Client: The target is a bacterial homing endonuclease LAGLIDADG domain-containing protein.

Target sequence: MEQGLLLGVLIGEGHFGGDGKQPHITVRMHTRHQRLFETLLRLCPESRLYGPYTHGGRNYFQWMVRGQALRESLVPLLDRLPLAETDDYVYERYTEMKRKYGL

Starting minibinder: GKYTLKQVKKMAKKRMKRIAKRLRKEDPNLGLELDYQYDKKNKVLAAFLKAYSAVSVQVDQEDGAIWAQDENGKDVDD

Modelled complex:
């Protein structure tokens, strides 16, 4: 069940990218979703929750997994989830990140 | 990994200047005034452009990693 929650959150709100040297996956949502972020932290213990940030009329947290945690934990988990069967656009973004950073 | 706060502010400002140069093509009067927010727990410096643009730059103080994102969290190229 919690793996399906992670998949759903990443499809809806996830960004797959990197800083040019290391990949990262981020989720940015309003601080009202704090309990969801607490769940993401439990699911991915080496993730980080940044914020709250208040900027440009926005009030949000950013959850991020990058570096070793992404390479060794989150990517192997996501590869076992039915992302390709669930959403083509997000799957393309995920695979582009993997290709760019050698995952 | 070890950067001072002064160093990470300089890194963030440098990255933001490159991004702002591109943004000024569409808004020539865009200011480069920054608002800094330091996340002490994570040791990450976030810099936000005070103008109406929501572009942010974050620098990790421990390893110097730096990333830039728009208001929706999408990566921004410099």
């Amino acid at each position: 069940m919690e793996q399906g929650l992670l998949l759903g959150v990443l499809i809806g709100e996830g960004h797959f990218g990197g800083d040019g040297k290391q990949p990262h996956i981020t989720v940015r949502m309003h601080t009202r979703h704090q309990r969801l972020f607490e769940t993401l932290l439990r699911l991915c213990p080496e993730s980080r929750l940044y914020g709250p940030y208040t900027h440009g009329g926005r009030n949000y947290f950013q959850w991020m997994v990058r570096g070793q945690a992404l390479r060794e934990s989150l990517v192997p988990l996501l590869d076992r989830l039915p992302l390709a069967e669930t959403d083509d656009y997000v799957y393309e973004r995920y695979t582009e990140m993997k290709r760019k950073y050698g995952l | 990994g070890k950067y001072t706060l002064k160093q990470v502010k300089k890194m963030a400002k440098k990255r933001m200047k490159r991004i702002a140069k591109r943004l000024r093509k569409e808004d020539p009067n865009l200011g480069l005034e920054l608002d800094y927010q330091y996340d002490k727990k994570n040791k990450v410096l976030a810099a936000f452009l005070k103008a109406y643009s929501a572009v942010s730059v974050q620098v990790d103080q421990e390893d110097g990693a730096i990333w830039a994102q728009d208001e929706n969290g999408k990566d921004v190229d410099d």

Consultant: All structures and binding effects here are computational predictions, with no experimental measurements behind them.

Client: Does G73T reduce the binder's affinity for the target?

Consultant: No, predicted affinity seems steady. The binder's loop residue Gly73 only grazes target His15, Thr26 and Arg28, and threonine finds no lasting partner. The pose shifts, adding contacts with target Thr54, Tyr60 and Arg28 but losing the salt bridges to Arg66 and packing on His24. These changes may cancel out. The starting sequence remains the working design.

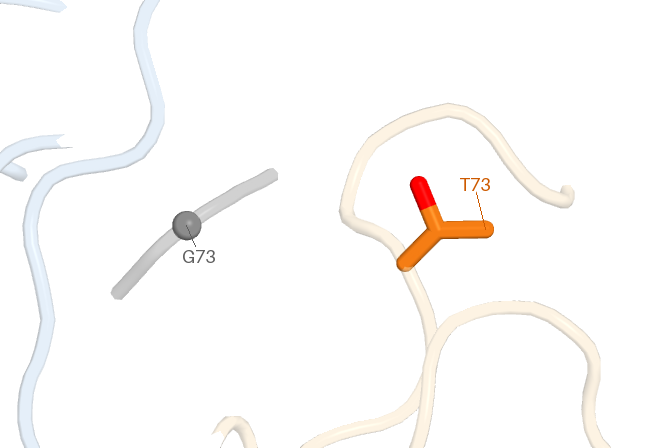
G73T, with the old binder laid onto the new pose and no target residue near enough to draw; close-ups show old side chains in gray, new ones in orange and target residues in blue. Only one of the repeated predictions is pictured each time, with dashes for its possible hydrogen bonds; the text follows the consensus of the predictions, so the two can differ.

Client: Gain, loss or no change from D75E?

Consultant: No change is predicted. The binder's loop residue Asp75 hydrogen-bonds to target His24 and the Gly18 backbone. The longer glutamate keeps the Gly18 bond and trades His24 for a salt bridge with target Lys100, apparently an even exchange. Asp75 stays.

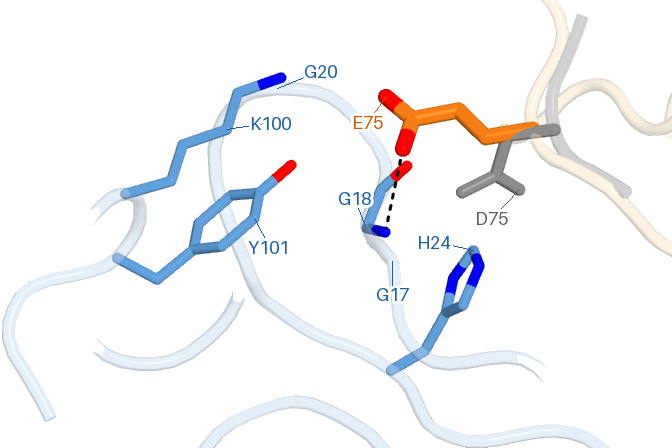
D75E with target Gly18, His24 and Lys100.

Client: How should N72Y/K74Y rank against the working design?

Consultant: Level in predicted binding, so it is set aside. Both original loop residues merely brush the target around His15. Binder Tyr72 makes a backbone hydrogen bond to that histidine and Tyr74 packs against it, but the added aromatic surface brings no evident benefit.

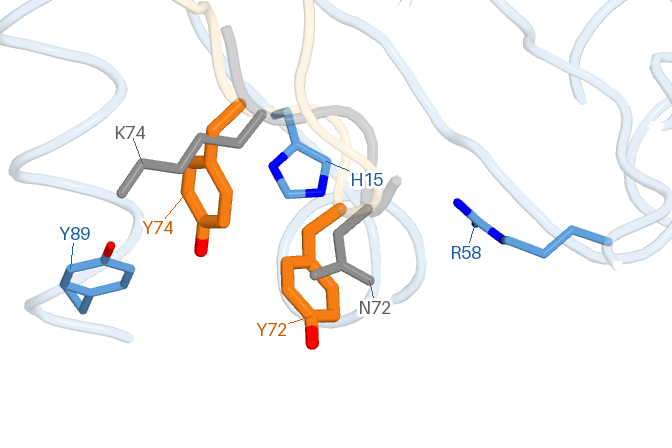
N72Y/K74Y with target His15, Arg58 and Tyr89.

Client: How does N42S/D60L affect the thermodynamic favourability of binding?

Consultant: It is computed to be about the same. The binder's loop residue Asn42 rests on target Arg48 and Tyr50 and hydrogen-bonds to the Leu49 backbone; the smaller serine keeps only Tyr50. On the binder's third strand, leucine replaces Asp60's salt bridge to target Arg66 with packing, which may partly compensate. Neither mutation is kept.

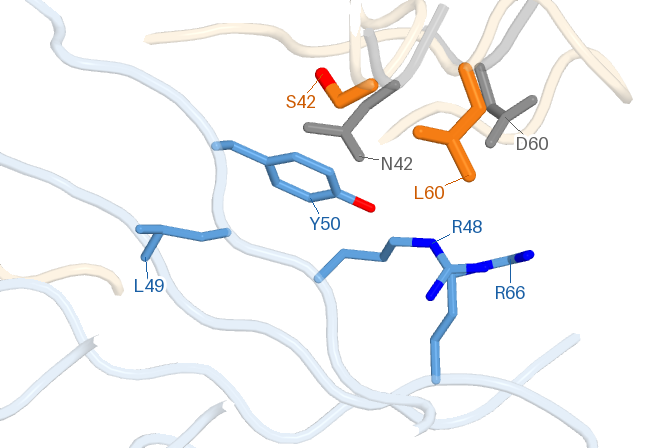
N42S/D60L with target Arg48, Leu49, Tyr50 and Arg66.

Client: Does D39Q weaken binding?

Consultant: Yes, predicted affinity drops sharply, and the variant is rejected. Asp39, on the binder's first strand, lies lightly against target Leu49, Tyr50, Gly51 and Tyr53. With glutamine, no reliable pose emerges. Losing the negative charge may matter, though such faint contacts don't explain so large an effect.

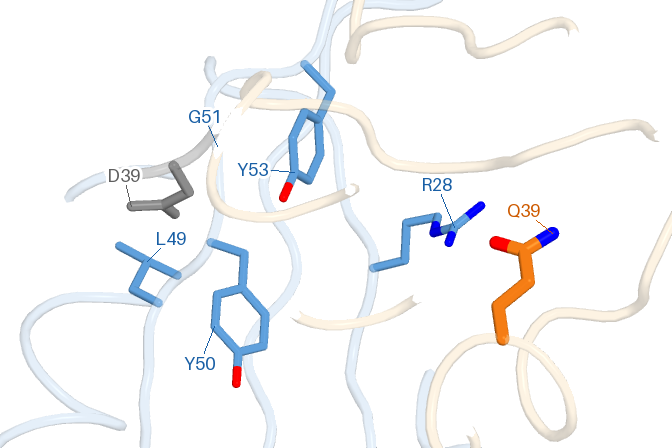
D39Q laid onto the earlier design's pose, with target Leu49, Tyr50, Gly51 and Tyr53.

Client: Is F48K/Q58L a gain, a loss or no change?

Consultant: A predicted loss. On the binder's second strand, Phe48 packs against target Tyr53 and His55, while lysine retains only His55. On the third, Gln58 hydrogen-bonds to target Tyr53 and Gln62; leucine can pack on Tyr53 but cannot make those bonds. Binder Ala46 also leaves that tyrosine, while Asp39 moves in. Disturbing this patch probably costs binding, but neither mutation can be singled out. Both are dropped.

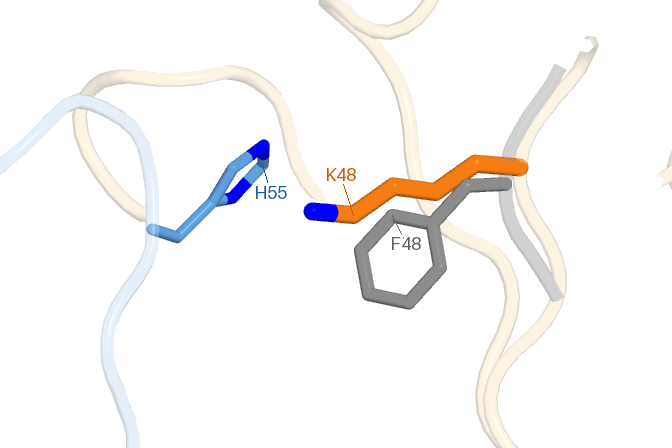
F48K beside target His55, with the old binder laid onto the new pose.

Client: Where does E71Q rank against the working design?

Consultant: Level, by prediction. The binder's loop residue Glu71 hydrogen-bonds to target Arg58 through its backbone, and glutamine does likewise. The side chain's charge therefore seems dispensable. The working design is unchanged.

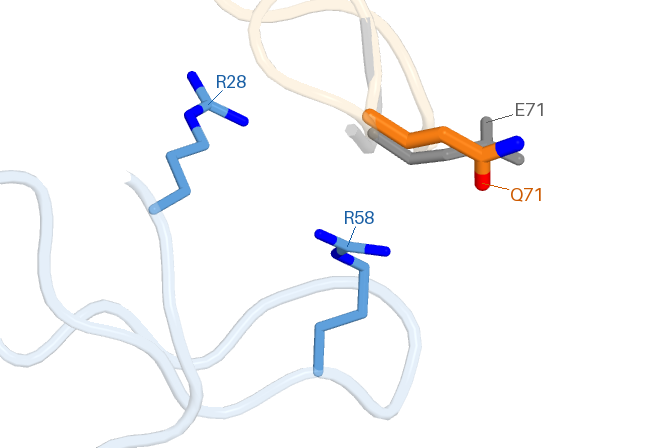
E71Q with target Arg28 and Arg58.

Client: What does A54T do to the favourability of binding?

Consultant: It goes down steeply in the prediction. The binder's loop residue Ala54 has no stable contact with the target, yet threonine leaves the pose uncertain. A branched side chain might distort or crowd the loop, but the contacts can't establish that. Ala54 stays.

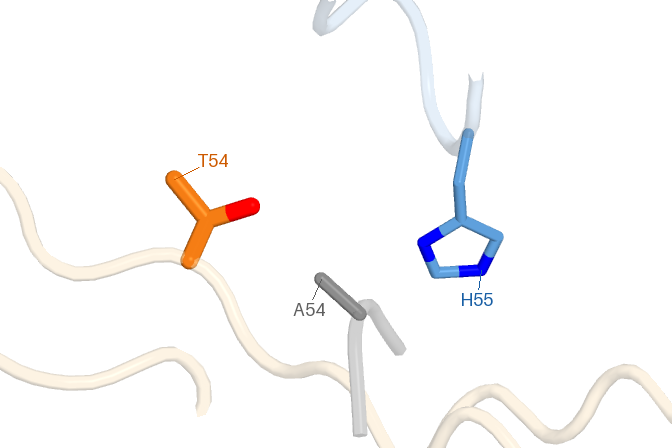
A54T laid onto the earlier design's pose, with target His55.

Client: Does A65L reduce affinity?

Consultant: Yes, predicted affinity seems to decrease. Ala65, on the binder's fourth strand, just reaches target Asp19 and Arg66. Leucine yields no trustworthy pose, perhaps because a bulky hydrophobic group fits poorly beside those charged residues. It is discarded.

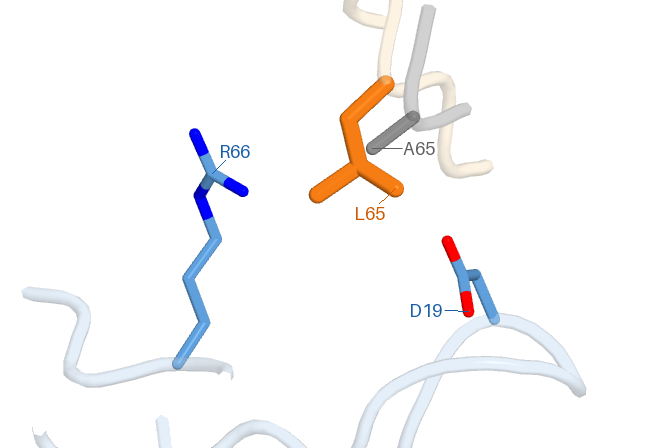
A65L with target Asp19 and Arg66.

Client: Gain, loss or no change from A65L/Q69E?

Consultant: A large predicted loss, again without a dependable pose, so the pair is rejected. Gln69, also on the binder's fourth strand, hydrogen-bonds to target Arg28 and Gln62. The pair fares worse than A65L alone, suggesting that glutamate adds harm in this setting. An acid near arginine might look attractive, but it lacks glutamine's ability to donate side-chain hydrogen bonds.

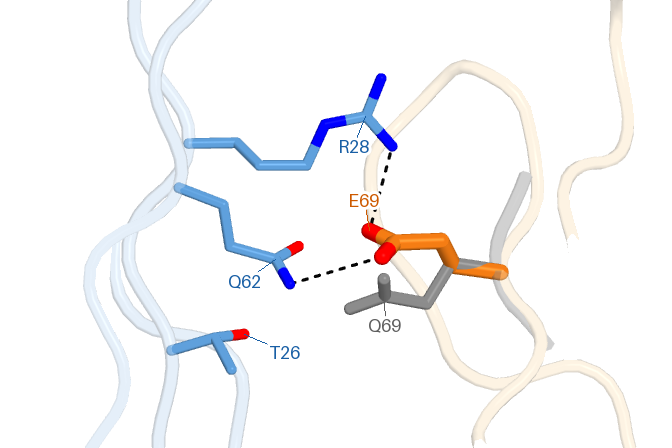
Q69E with target Thr26, Arg28 and Gln62.

Client: How should S53A rank against the working design?

Consultant: Below it in predicted binding. The binder's loop residue Ser53 hardly meets target His55, whereas alanine packs on it and makes a backbone hydrogen bond. Those extra contacts don't explain the decline; possibly the loop prefers a polar side chain here. Alanine is not adopted.

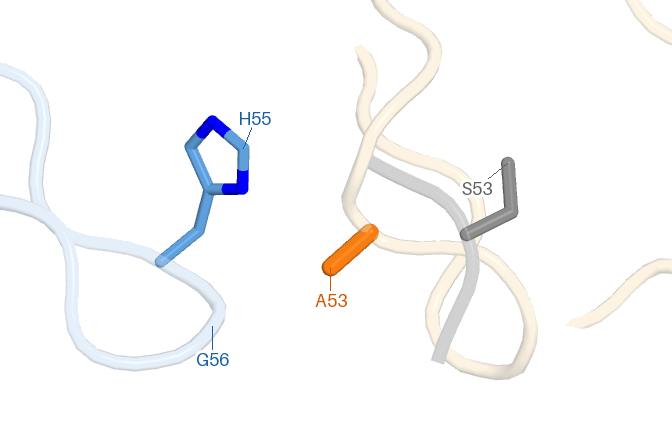
S53A with target His55 and Gly56.

Client: How is the favourability of binding affected by D27V?

Consultant: It is predicted to go up, and this variant becomes the working design. Neither aspartate nor valine at this binder loop position keeps contact with the target. The benefit may come through the binder's own fold or overall charge, as the contacts offer no explanation.

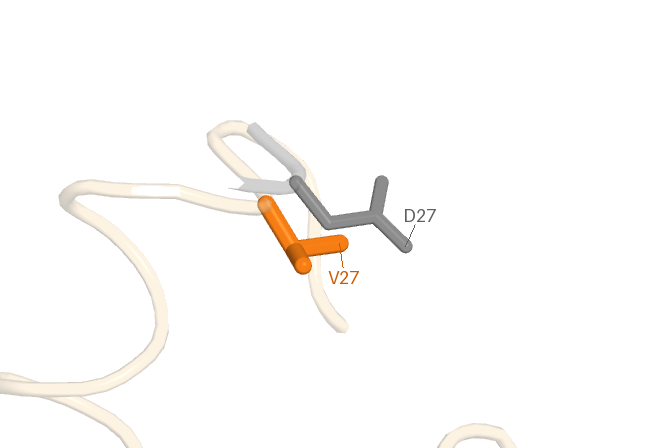
D27V, with no target residue near enough to draw.

Client: Does K74E lower affinity?

Consultant: No, computed affinity holds steady. Binder Lys74 only skims target His15. Glutamate packs against it, hydrogen-bonds to it and forms a salt bridge with target Arg93. The charges match well, but loop contacts like these may gain little over contacts with water. Lys74 stays.

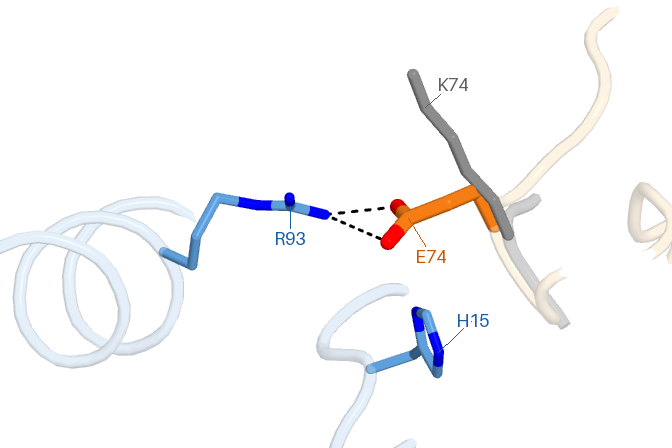
K74E with target His15 and Arg93.

Client: Gain, loss or no change from E71L?

Consultant: A predicted gain, and it joins D27V in the working design. In the design carrying D27V, binder Glu71 packs on target Arg58 and forms a salt bridge with it. Leucine keeps only the packing, while binder Gln69 gains a hydrogen bond to target Thr26. Since glutamine was also tolerated, the charge looks unnecessary, and leucine may better suit the hydrocarbon stretch of the arginine.

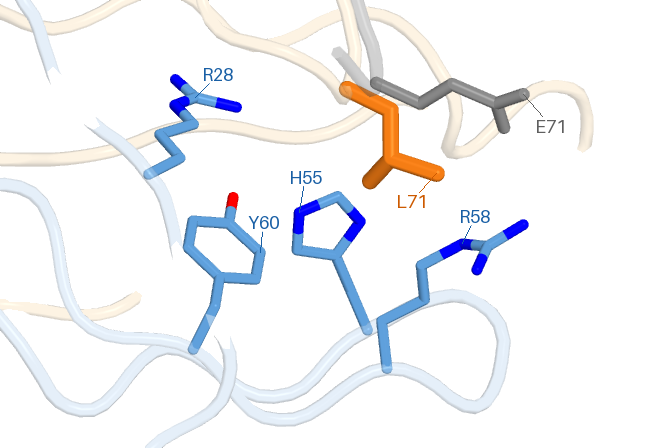
E71L with target Arg28, His55, Arg58 and Tyr60.

Client: Where does S53D rank against the working design?

Consultant: Above it in predicted binding, so it is carried forward. Binder Ser53 now makes a backbone hydrogen bond to target His55; aspartate instead packs against target Gly56. Together with alanine's decline, this suggests a preference for a polar side chain, and an acid may suit the surroundings of target His55 and Arg58.

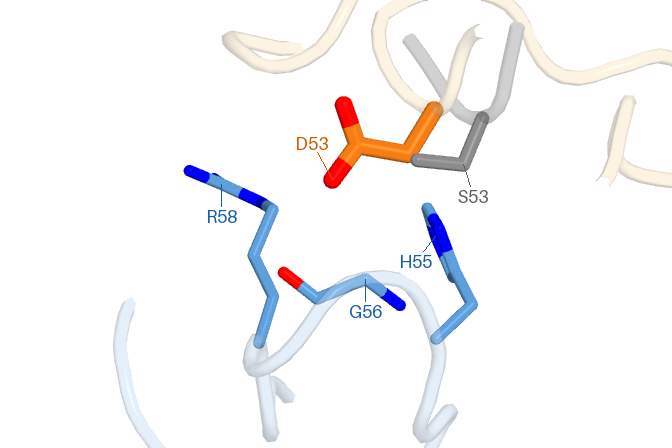
S53D with target His55, Gly56 and Arg58.

Client: What happens to the favourability of binding with A51N/S56T?

Consultant: It rises in the prediction, and both mutations enter the working design. Binder loop position 51 has no steady target contact as alanine or asparagine. On the third strand, Thr56 preserves Ser56's hydrogen bond to target Arg28 and adds a methyl group that may stiffen the strand. Binder Gln69 gives up its Arg28 bond and packs on target Thr26, binder Asn72 settles on target His15, and binder Phe48 leaves target Tyr53. The credit cannot be divided between the mutations.

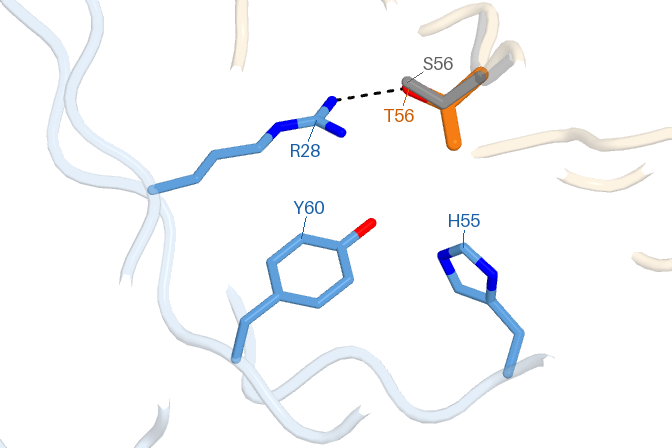
S56T with target Arg28, His55 and Tyr60.

Client: Does D39E reduce affinity?

Consultant: No, predicted affinity seems steady. Binder Asp39 now hydrogen-bonds to the target's Gly51 backbone. Glutamate keeps that bond, packs on target Tyr50 and Tyr53, and hydrogen-bonds to Tyr53, without net benefit. Given glutamine's steep drop in the starting design, charge probably matters more than length here. Asp39 stays.

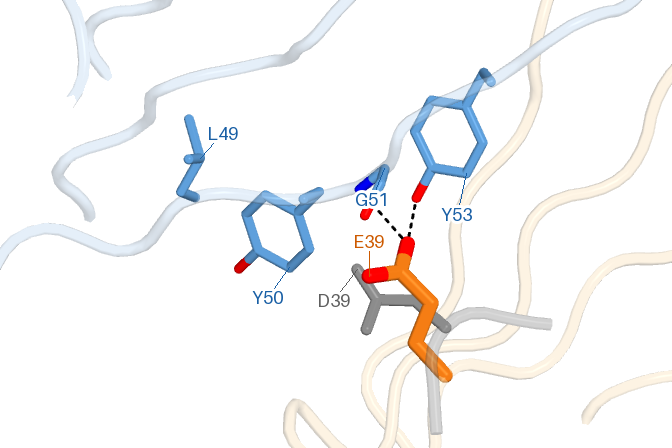
D39E with target Leu49, Tyr50, Gly51 and Tyr53.

Client: Which design comes out best overall?

Consultant: The one carrying D27V/A51N/S53D/S56T/E71L. It is predicted to bind far better than the start, with a confidently modelled interface.

Final sequence: GKYTLKQVKKMAKKRMKRIAKRLRKEVPNLGLELDYQYDKKNKVLAAFLKNYDAVTVQVDQEDGAIWAQDLNGKDVDD

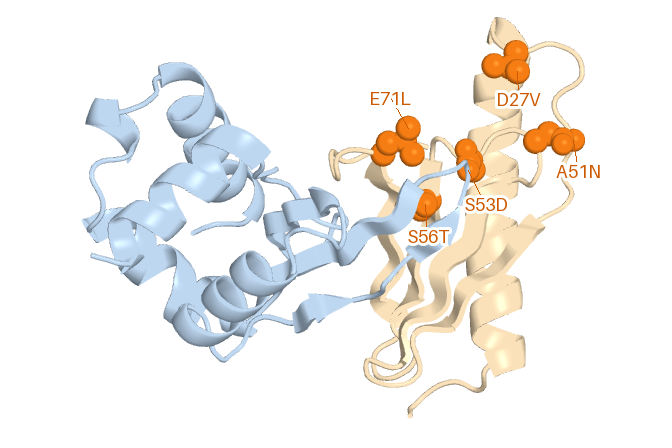
The final complex, with the target pale blue, the binder pale orange and side chains that differ from the start as orange spheres.

Client: What does this target want from a binder?

Consultant: The predictions favor a binder whose strands cover the target's exposed strands with mixed hydrophobic and polar side chains. Binder Val44, Ala46 and Phe48 cover target Tyr50, Tyr53 and His55 respectively, while Trp67 lies on target His24, Met64 and Arg66. Binder Gln37, Asp39 and Asn42 hydrogen-bond to the neighbouring target backbone, and position 39 appears to need an acid.

On the binder's polar side, they favor a small hydroxyl side chain at 56 for target Arg28, glutamine at 58 for target Tyr53 and Gln62, and glutamine at 69 for target His24 and Thr26. Aspartate suits position 53, where the final model shows hydrogen bonds to target His55 and Gly56. Binder Asp60 and Asp63 pair with target Arg66, though Asp60 seems replaceable, and either acid serves at 75. Leucine is favored at 71 against target Arg58, and valine at 27 away from the interface.

The predictions argue against enlarging binder Ala54 or Ala65, placing glutamine at 39 or alanine at 53, combining F48K with Q58L, or adding Q69E to A65L. Extra contacts alone, as at binder positions 72 and 74, bring no reliable gain in predicted binding.